The starting design is a nanobody (VHH) modelled with its three binding loops, the CDRs, against a helix and neighbouring loops of glutaminase (glsA) from Synechocystis sp. Every structure and outcome here comes from computation, with nothing measured in a lab.

Target sequence: MGIGVNSDPKVVHHQSIPKPNAMAIANYRAITTKQWQTWVEAARLQALNGKLPQYIPQLSLVDPGNFALDIGDQNGIIYEAGDTDLTFSLMSVVKPFLWLYILHHRGWQWAEQKVGDRPSHLPFNSVEQLEQDGGYPRNTMVNSGAICLAGHIPGATIEQRCENFLTWLNHTAQCQLWLDQELLASVHSLPNPRNLAIAHLLAAKGYVEDATLALETYNQLCCLSGCLKDLFKLGLMLQCPQPPLQPDTTARVKATMAKAGLYEMSEAFFRRTGFICKSGVSGLILACLPAPSPTIFACYSPPLNEEGNPVAPLALLEFLAEFTSRN

Starting nanobody: EVQLVESGGGLVQPGGSLRLSCAASGFTFSSYGMSWYRQAPGKGRELVAQIYSGGSTSYADSVKGRFTISRDNAKNTLYLQMNSLRPEDTAVYYCATSTRTGSEWTRYWGQGTLVTVSS

The predicted pose of the binder on its target:
């Protein structure tokens, strides 16, 4: 199901994805090495204005100068920069793949009874939004949706549930992700009353059977870790699904990412650029870019802006968006 | 309007210490990260140390454990404490920042201060 078997490279199965404003088709392979180097330098200088997350001690201790970038497609890497051997946790970047897992194994008709696909009007960890909606999570990119879906991964124990998801993801995306036990221990050492309240509300309203099981499974999924190569392959799986993954399934995941993948800026950014993104507080952006062939942007840079999006990856995406609007 | 003025350079013996200062004006100092660079005779500028707006720091491998970057937001001043100085640390030292006006980013450099490490 390779890229290029369709006479219209932009559209194979374009269900449920909101249309961006009119953007030119980009040829990312035409960007020179010098231009990439200039953009990376500028983006990393902007990252000096970012901050590490303080509420997760393990993340506050990383080298803020860490950086890794891959951009490419099914035919290979277009540009690569930084230290691609650096490892990082997925954190919220796991959420699209949890959604993919549930859609793949349970189908849309079952899944929509448990979680919606609408943007949230309140923060990603809001108990108040979940209360207003009667316990029905807005979407899978917010904590309530992700905790709900984690509660539906099959397995007799939390560890089996995490292993079932991890094994499936590694096999399907050809990744070598692992559960970071030290990060998980750090997460366990910290109270998270918002997530606890979310899990109990979901259970009280019948969206999960066991609040503790759902929450702890979710905690373990957020501690799945890898390197840049793994992040790129996750993006490739979304852009170029192979059987048994259905193109409609990945299209639904991407539609949710376009609505909710970058916190408050998600819809506006997608409408302006056509880029479908998910950020994570460890410093990740994974993005699906429009191009003659489906293109993946995978970037790691720890400093975050006030909304919680990584500064340097976002700056690079802005440079790319400006480039594509002119060419 | 953005001005960066370095001071504190001079001649020092190997193993000695110096503290550089960079007085900043013309922008909201606490909102922007700051860097120290150096340029040895006949060489290009190289990054020495950075301090992020949130206070986190990073260093070039050649100076880790010997140099400490810090800032005083109340005084709009950036510092570089240099200990265990070596002859290869001889260079003109520059502070730098990038600031945003509207959608435009502009890079600013100080005029530099000379550090000479020699017997």
């Amino acid at each position: 199901m390779g890229i290029g078997v369709n006479s219209d490279p932009k559209v194979v199965h374009h269900q449920s994805i909101p249309k961006p404003n009119a953007m030119a088709i980009a040829n990312y392979r035409a960007i020179t090495t010098k231009q990439w180097q200039t953009w990376v330098e500028a983006a990393r200088l902007q990252a000096l204005n970012g901050k590490l997350p303080q509420y997760i001690p393990q993340l506050s201790l990383v080298d803020p100068g860490n950086f890794a970038l891959d951009i490419g497609d099914q035919n290979g890497i277009i540009y690569e920069a930084g230290d691609t051997d650096l490892t990082f946790s997925l954190m919220s970047v796991v959420k699209p793949f949890l959604w993919l897992y549930i859609l793949h194994h349970r189908g849309w008709q079952w899944a929509e009874q448990k979680v919606g696909d609408r943007p949230s009007h309140l923060p990603f960890n809001s108990v108040e939004q979940l209360e207003q909606d009667g316990g029905y999570p807005r979407n899978t990119m917010v904590n309530s949706g992700a905790i709900c879906l984690a509660g539906h991964i099959p397995g007799a124990t939390i560890e089996q549930r995490c292993e079932n998801f991890l094994t499936w993801l590694n096999h399907t995306a050809q990744c070598q992700l692992w559960l970071d036990q030290e990060l998980l221990a750090s997460v366990h050492s910290l109270p998270n009353p918002r997530n606890l309240a979310i899990a109990h509300l979901l259970a009280a309203k019948g969206y999960v059977e066991d609040a503790t099981l759902a929450l702890e499974t979710y905690n373990q999924l957020c501690c799945l870790s890898g390197c840049l190569k793994d992040l790129f392959k996750l993006g490739l799986m979304l852009q170029c699904p192979q059987p048994p993954l259905q193109p409609d399934t990945t299209a639904r995941v991407k539609a949710t990412m376009a609505k909710a993948g970058l916190y408050e800026m998600s819809e506006a950014f997608f409408r302006r650029t056509g880029f479908i993104c998910k950020s994570g507080v460890s410093g990740l952006i994974l993005a699906c870019l429009p191009a003659p062939s489906p293109t993946i942007f995978a970037c790691y840079s720890p400093p975050l802006n006030e909304e919680g999006n990584p500064v340097a990856p976002l700056a690079l995406l802005e440079f790319l968006a400006e480039f594509t609007s002119r060419n | 309007e953005v001005q960066l003025v370095e001071s504190g350079g001079g001649l020092v013996q190997p193993g000695g210490s110096l503290r550089l200062s960079c007085a900043a004006s013309g922008f909201t100092f606490s909102s922007y990260g700051m860097s120290w660079y150096r340029q040895a005779p006949g060489k290009g500028r190289e990054l020495v140390a950075q301090i992020y707006s949130g206070g986190s720091t990073s260093y070039a491998d050649s100076v880790k454990g010997r140099f400490t970057i810090s800032r005083d937001n109340a005084k709009n001043t950036l510092y570089l404490q240099m200990n265990s100085l070596r002859p290869e640390d001889t260079a003109v030292y520059y502070c730098a920042t990038s600031t945003r006006t509207g959608s435009e980013w502009t890079r600013y450099w100080g005029q530099g201060t000379l550090v000479t490490v020699s017997s």

Residues are numbered sequentially along each chain, not by an antibody scheme. In CDR2, binder Y52 rests against target A47, L48, P64 and P303 and hydrogen-bonds to the backbone of P64 and G65. Around it, binder Q50 meets target L48, binder S53 meets L48 and N49, and binder S56 meets P64. The backbone of CDR1 G33 hydrogen-bonds to target N49. In CDR3, W105 lies on target Q46 and N49, and R107 on target L45.

## Round 1

Q: What is the expected affinity change for the S98T variant?

A: None to speak of. Serine and threonine at this CDR3 position both just graze target L45 and N49, so the extra methyl group seems to add little. The starting design remains the current lead.

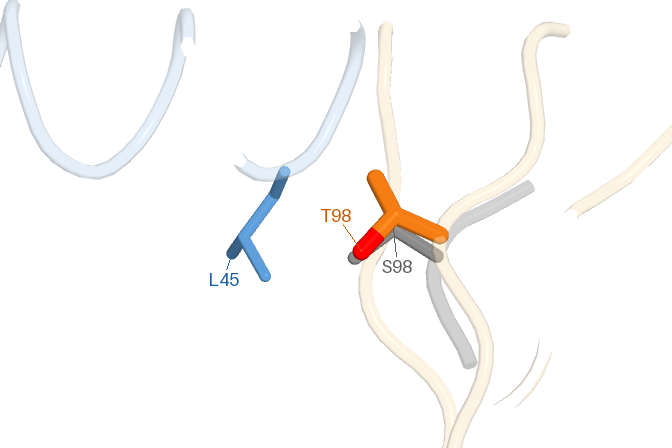
S98T beside target L45, with the old side chain gray, the new one orange and the target blue. Dashes in these pictures mark polar contacts in a single prediction; a bond that most other predictions lack is treated as absent in the text.

## Round 2

Q: With R107I, is binding to the target tightened or loosened?

A: Greatly tightened, the prediction says. Arginine lies against target L45, while isoleucine covers both A42 and L45, a nonpolar patch that plausibly suits an uncharged side chain better. The binder's framework also engages target E41, through packing by Y37 and a salt bridge from R45. This variant becomes the current lead.

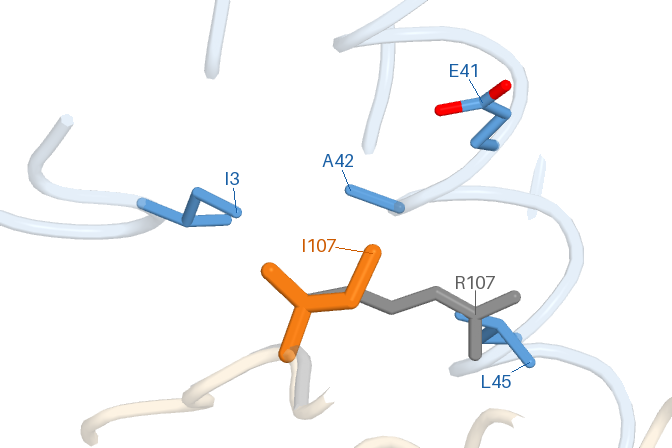
R107I near target I3, E41, A42 and L45, with the old binder overlaid on the new pose.

## Round 3

Q: Do G33F and Y52Q bring about stronger binding than that of the current lead?

A: No, predicted binding weakens sharply, and the binder cannot be placed reliably. Phenylalanine may crowd the spot where binder G33 bonds to target N49, and glutamine lacks the ring that Y52 sets against target L48 and P64. Either substitution could be responsible, and neither is kept.

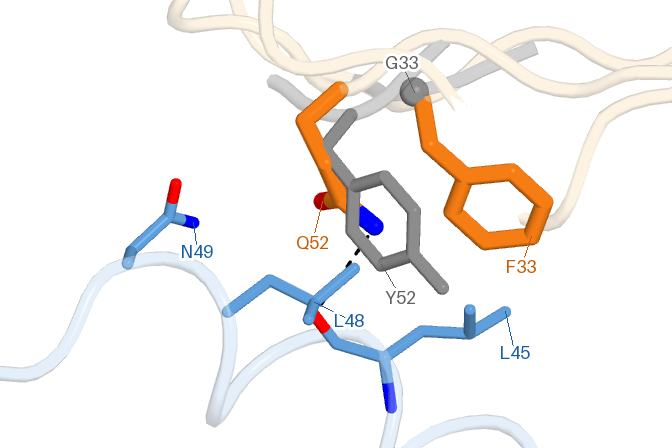
G33F and Y52Q with target L45, L48 and N49, the old binder overlaid on the new pose.

## Round 4

Q: Claim: the variant with R100Y and I107Q is a better binder than the current lead. Agree or disagree?

A: Disagree; it is predicted to be about equal. CDR3 position 100 makes no lasting contact in either form. Binder Q107 keeps target A42 but trades L45 for M1, hinting that this position need not be strictly hydrophobic. The current lead stands.

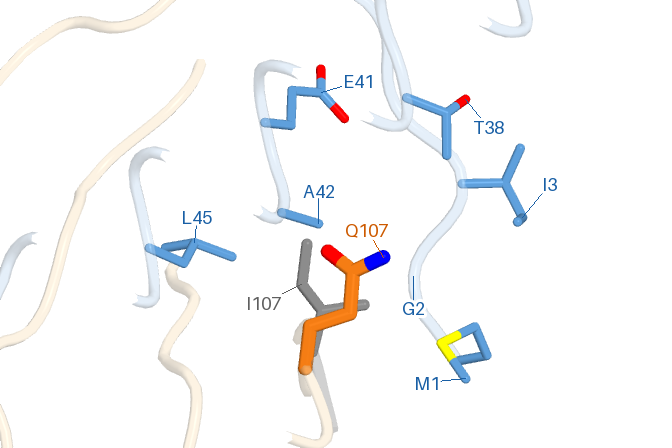
I107Q with nearby target residues, including M1, A42 and L45.

## Round 5

Q: For the variant with Y52L and S56W, in which direction does binding change, if any?

A: No real change is predicted. In CDR2, leucine retains packing on target L48, P64 and P303 but loses tyrosine's hydrogen bonds. Tryptophan reaches target K51, L52 and P64, where serine only brushes P64. Gains and losses may cancel, and neither substitution is carried forward.

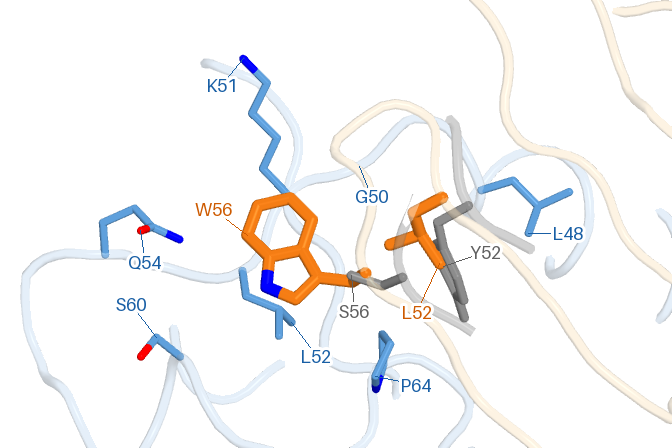
Y52L and S56W among target residues including L48, K51, L52 and P64.

## Round 6

Q: Could S35T with I107Q cost the binder some of its grip on the target?

A: No, the modelled grip tightens slightly. Threonine in CDR1 skims target L45 and L48, as serine does. Binder Q107 holds target L45 but lets go of A42. Elsewhere, binder S58 gains a hydrogen bond to target D63, and binder W109 settles on target L45. These additions may explain the gain, though neither substitution can be credited alone. Both enter the current lead.

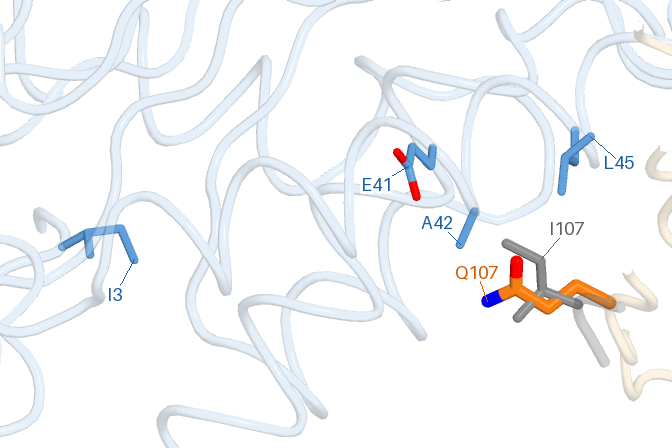
I107Q beside target I3, E41, A42 and L45.

## Round 7

Q: What is the expected affinity change for the variant with T35E, S53H and W105S?

A: A large decrease, with no dependable docking. T35E brings charge near target L45 and L48, S53H adds bulk where the binder's backbone pairs with target L48, and W105S removes the ring covering target Q46 and N49. Any of these could hurt, and all are dropped.

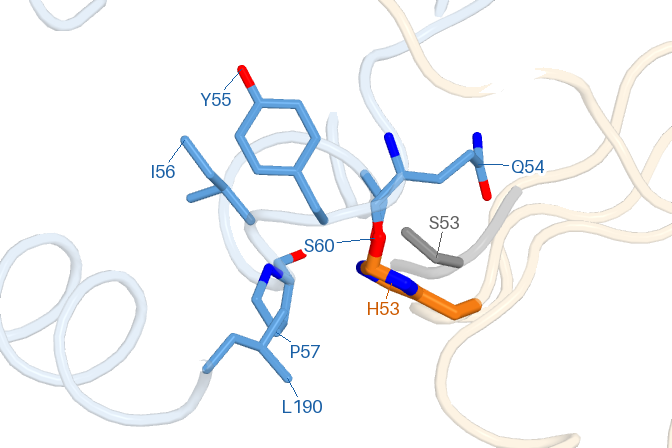
S53H with target Q54, Y55, I56, P57, S60 and L190, the old binder overlaid on the new pose.

## Round 8

Q: With I51V, T97F, S98F and W105D, is binding tightened or loosened?

A: Much loosened, by the look of the prediction. Binder positions 51 and 97 lose only glancing contacts, and F98 keeps serine's packing on target L45 and Q46. Aspartate at 105, however, gives up tryptophan's hold on target Q46 and N49, and links to target E41 and D63 also disappear. Losing the ring is a plausible cause, but it is not tested alone. The current lead is unchanged.

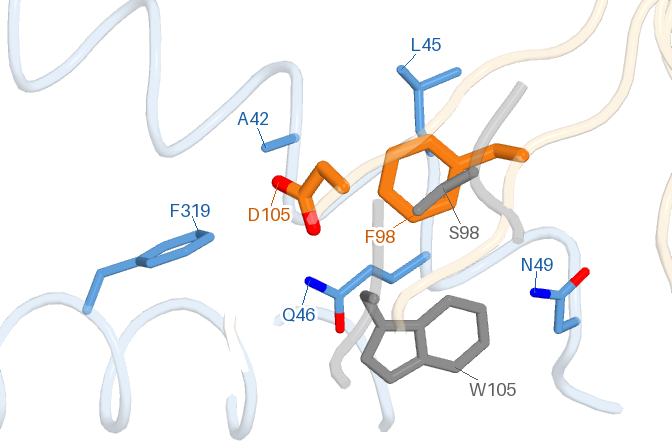
S98F and W105D with target A42, L45, Q46, N49 and F319.

## Round 9

Q: Do T35A, Q50E and D61R bring about stronger binding than that of the current lead?

A: No; computed binding roughly matches it. Binder position 35 still grazes target L45 and L48, and glutamate at 50 leans on L48 as glutamine does. In the framework, R61 forms a salt bridge with target D83, where aspartate has no stable contact. Despite that charge match, the set brings no evident benefit and is not adopted.

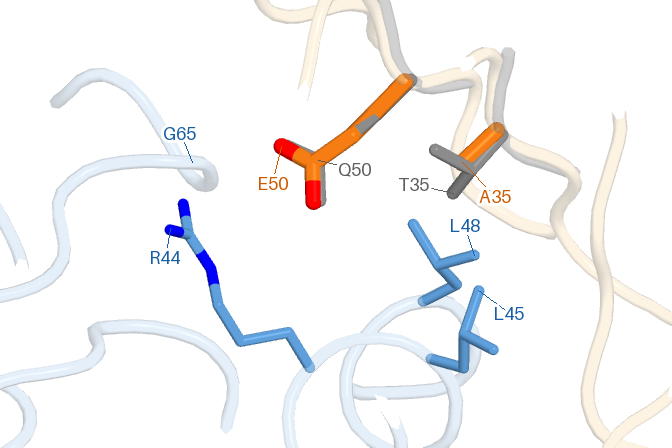
Q50E and T35A near target R44, L45, L48 and G65.

## Round 10

Q: Claim: the variant with T35S and G54S is a better binder than the current lead. Agree or disagree?

A: Disagree; the two are about level in the prediction. Either small side chain at binder position 35 only brushes target L45 and L48, and CDR2 position 54 has no settled contact before or after. The current lead stays.

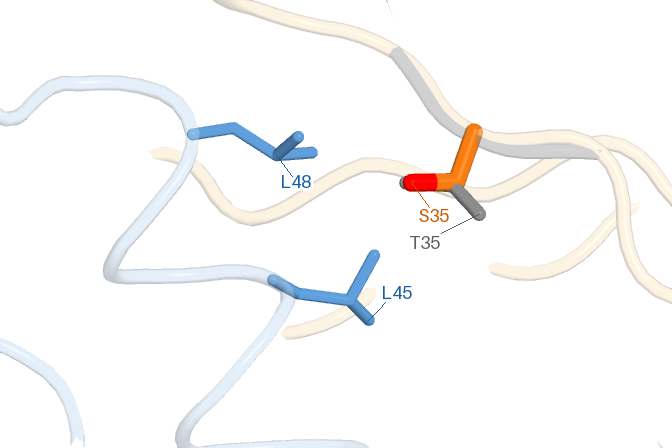
T35S beside target L45 and L48, with the old binder overlaid on the new pose.

## Round 11

Q: For the variant with T35A, Q50E, G54S, D61K and E104T, in which direction does binding change, if any?

A: Upward: predicted binding improves slightly. Binder K61 gains a salt bridge to target D83, while positions 35 and 50 keep their contacts and 54 and 104 still have no steady partner. The bridge may help, but arginine makes it too in round 9 without a net gain, so the contacts do not settle the cause. All five substitutions join the current lead.

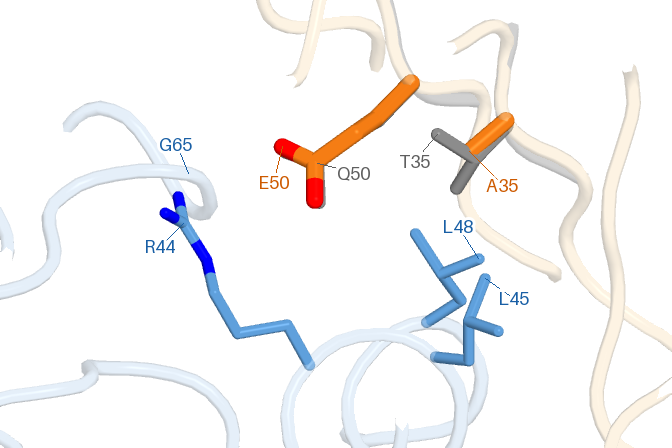
Q50E and T35A with target R44, L45, L48 and G65.

## Round 12

Q: Could A96D cost the binder some of its grip on the target?

A: Yes, the predicted grip loosens severely, and no trustworthy pose emerges. Alanine at the base of CDR3 sits against target L45. Aspartate would press a charge onto that hydrophobic side chain, probably shedding water with no polar partner in return. A96 is retained.

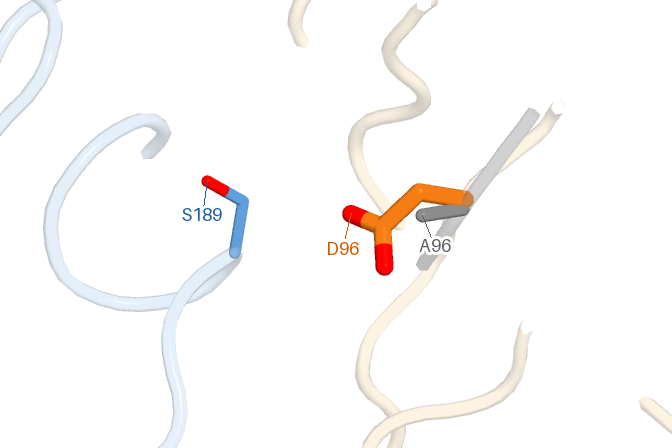
A96D with target S189, the old binder overlaid on the new pose.

## Round 13

Q: What is the expected affinity change for the E50Y variant?

A: A decrease. Tyrosine keeps glutamate's contact with target L48 and adds R44. New polar contacts appear elsewhere, while binder S53 stops packing against target N49. The contacts do not readily explain the decline, though the ring may be too bulky here. E50 stays.

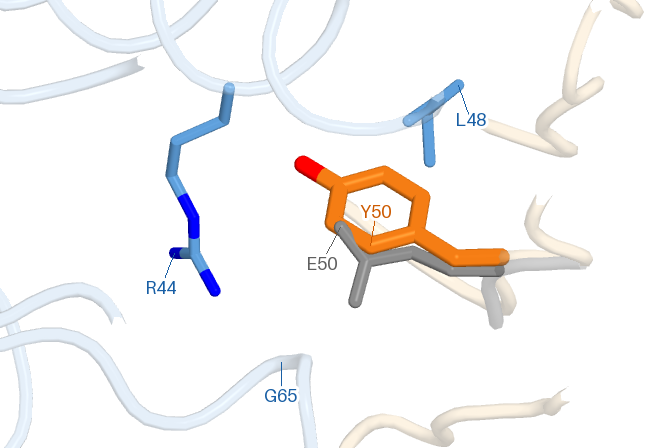
E50Y beside target R44, L48 and G65.

## Round 14

Q: With S31D, S54G and T106R, is binding tightened or loosened?

A: Seemingly neither, as modelled. CDR1 position 31 only skims target N49 either way, and binder positions 54 and 106 find no regular partner. Binder K64 gains a salt bridge to target D63, while binder S53 loses its packing on target N49. These substitutions are left out.

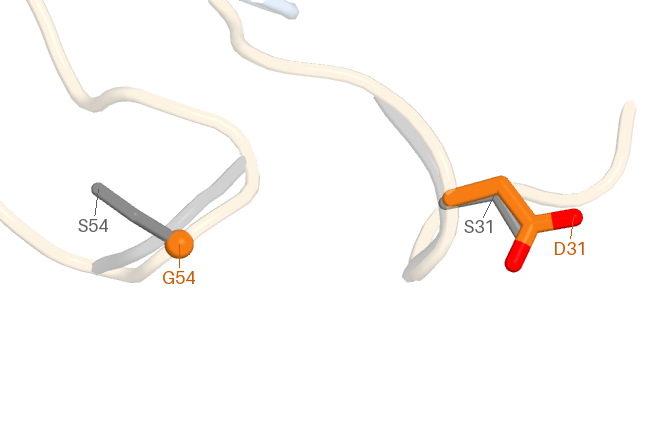
S31D and S54G, with no target residue near enough to be drawn.

## What this target wants

The best design overall comes from round 11 and is predicted to bind far better than the start. Relative to the starting sequence, it carries S35A, Q50E, G54S, D61K, E104T and R107Q.

Final nanobody: EVQLVESGGGLVQPGGSLRLSCAASGFTFSSYGMAWYRQAPGKGRELVAEIYSSGSTSYAKSVKGRFTISRDNAKNTLYLQMNSLRPEDTAVYYCATSTRTGSTWTQYWGQGTLVTVSS

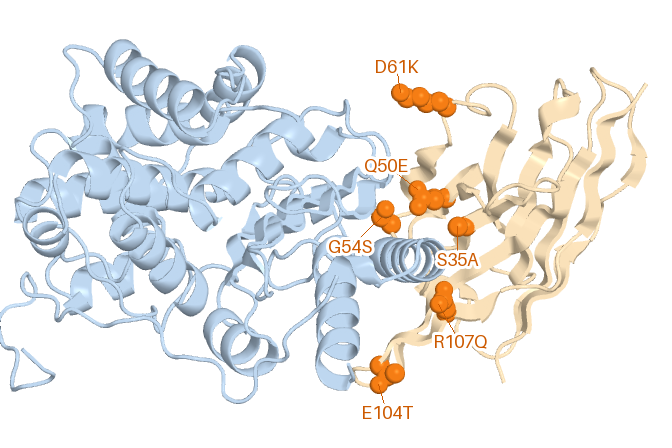
The whole final complex, with the target pale blue, the binder pale orange and side chains that differ from the start as orange spheres.

The predictions favor uncharged side chains against target A42 and L45. The clearest gain comes from replacing arginine at binder position 107 with isoleucine, and glutamine also appears to serve. Binder A96, S98 and W109 cover target L45, with small, nonpolar alanine strongly preferred to aspartate at 96.

They also favor keeping aromatic binder Y52 against target L48 and P64, and binder W105 over target Q46 and N49, although leucine at 52 is tolerated alongside W56. Small binder residues G33 and S53 supply backbone hydrogen bonds. Around this core, binder R45 and K61 pair with the target's acidic E41 and D83, and binder S58 hydrogen-bonds to target D63.

The substitutions to avoid on predicted binding are A96D and E50Y. Bulk at binder positions 33 or 53, charge at 35, glutamine at 52 and loss of W105 are also suspect, though each is seen only in combination.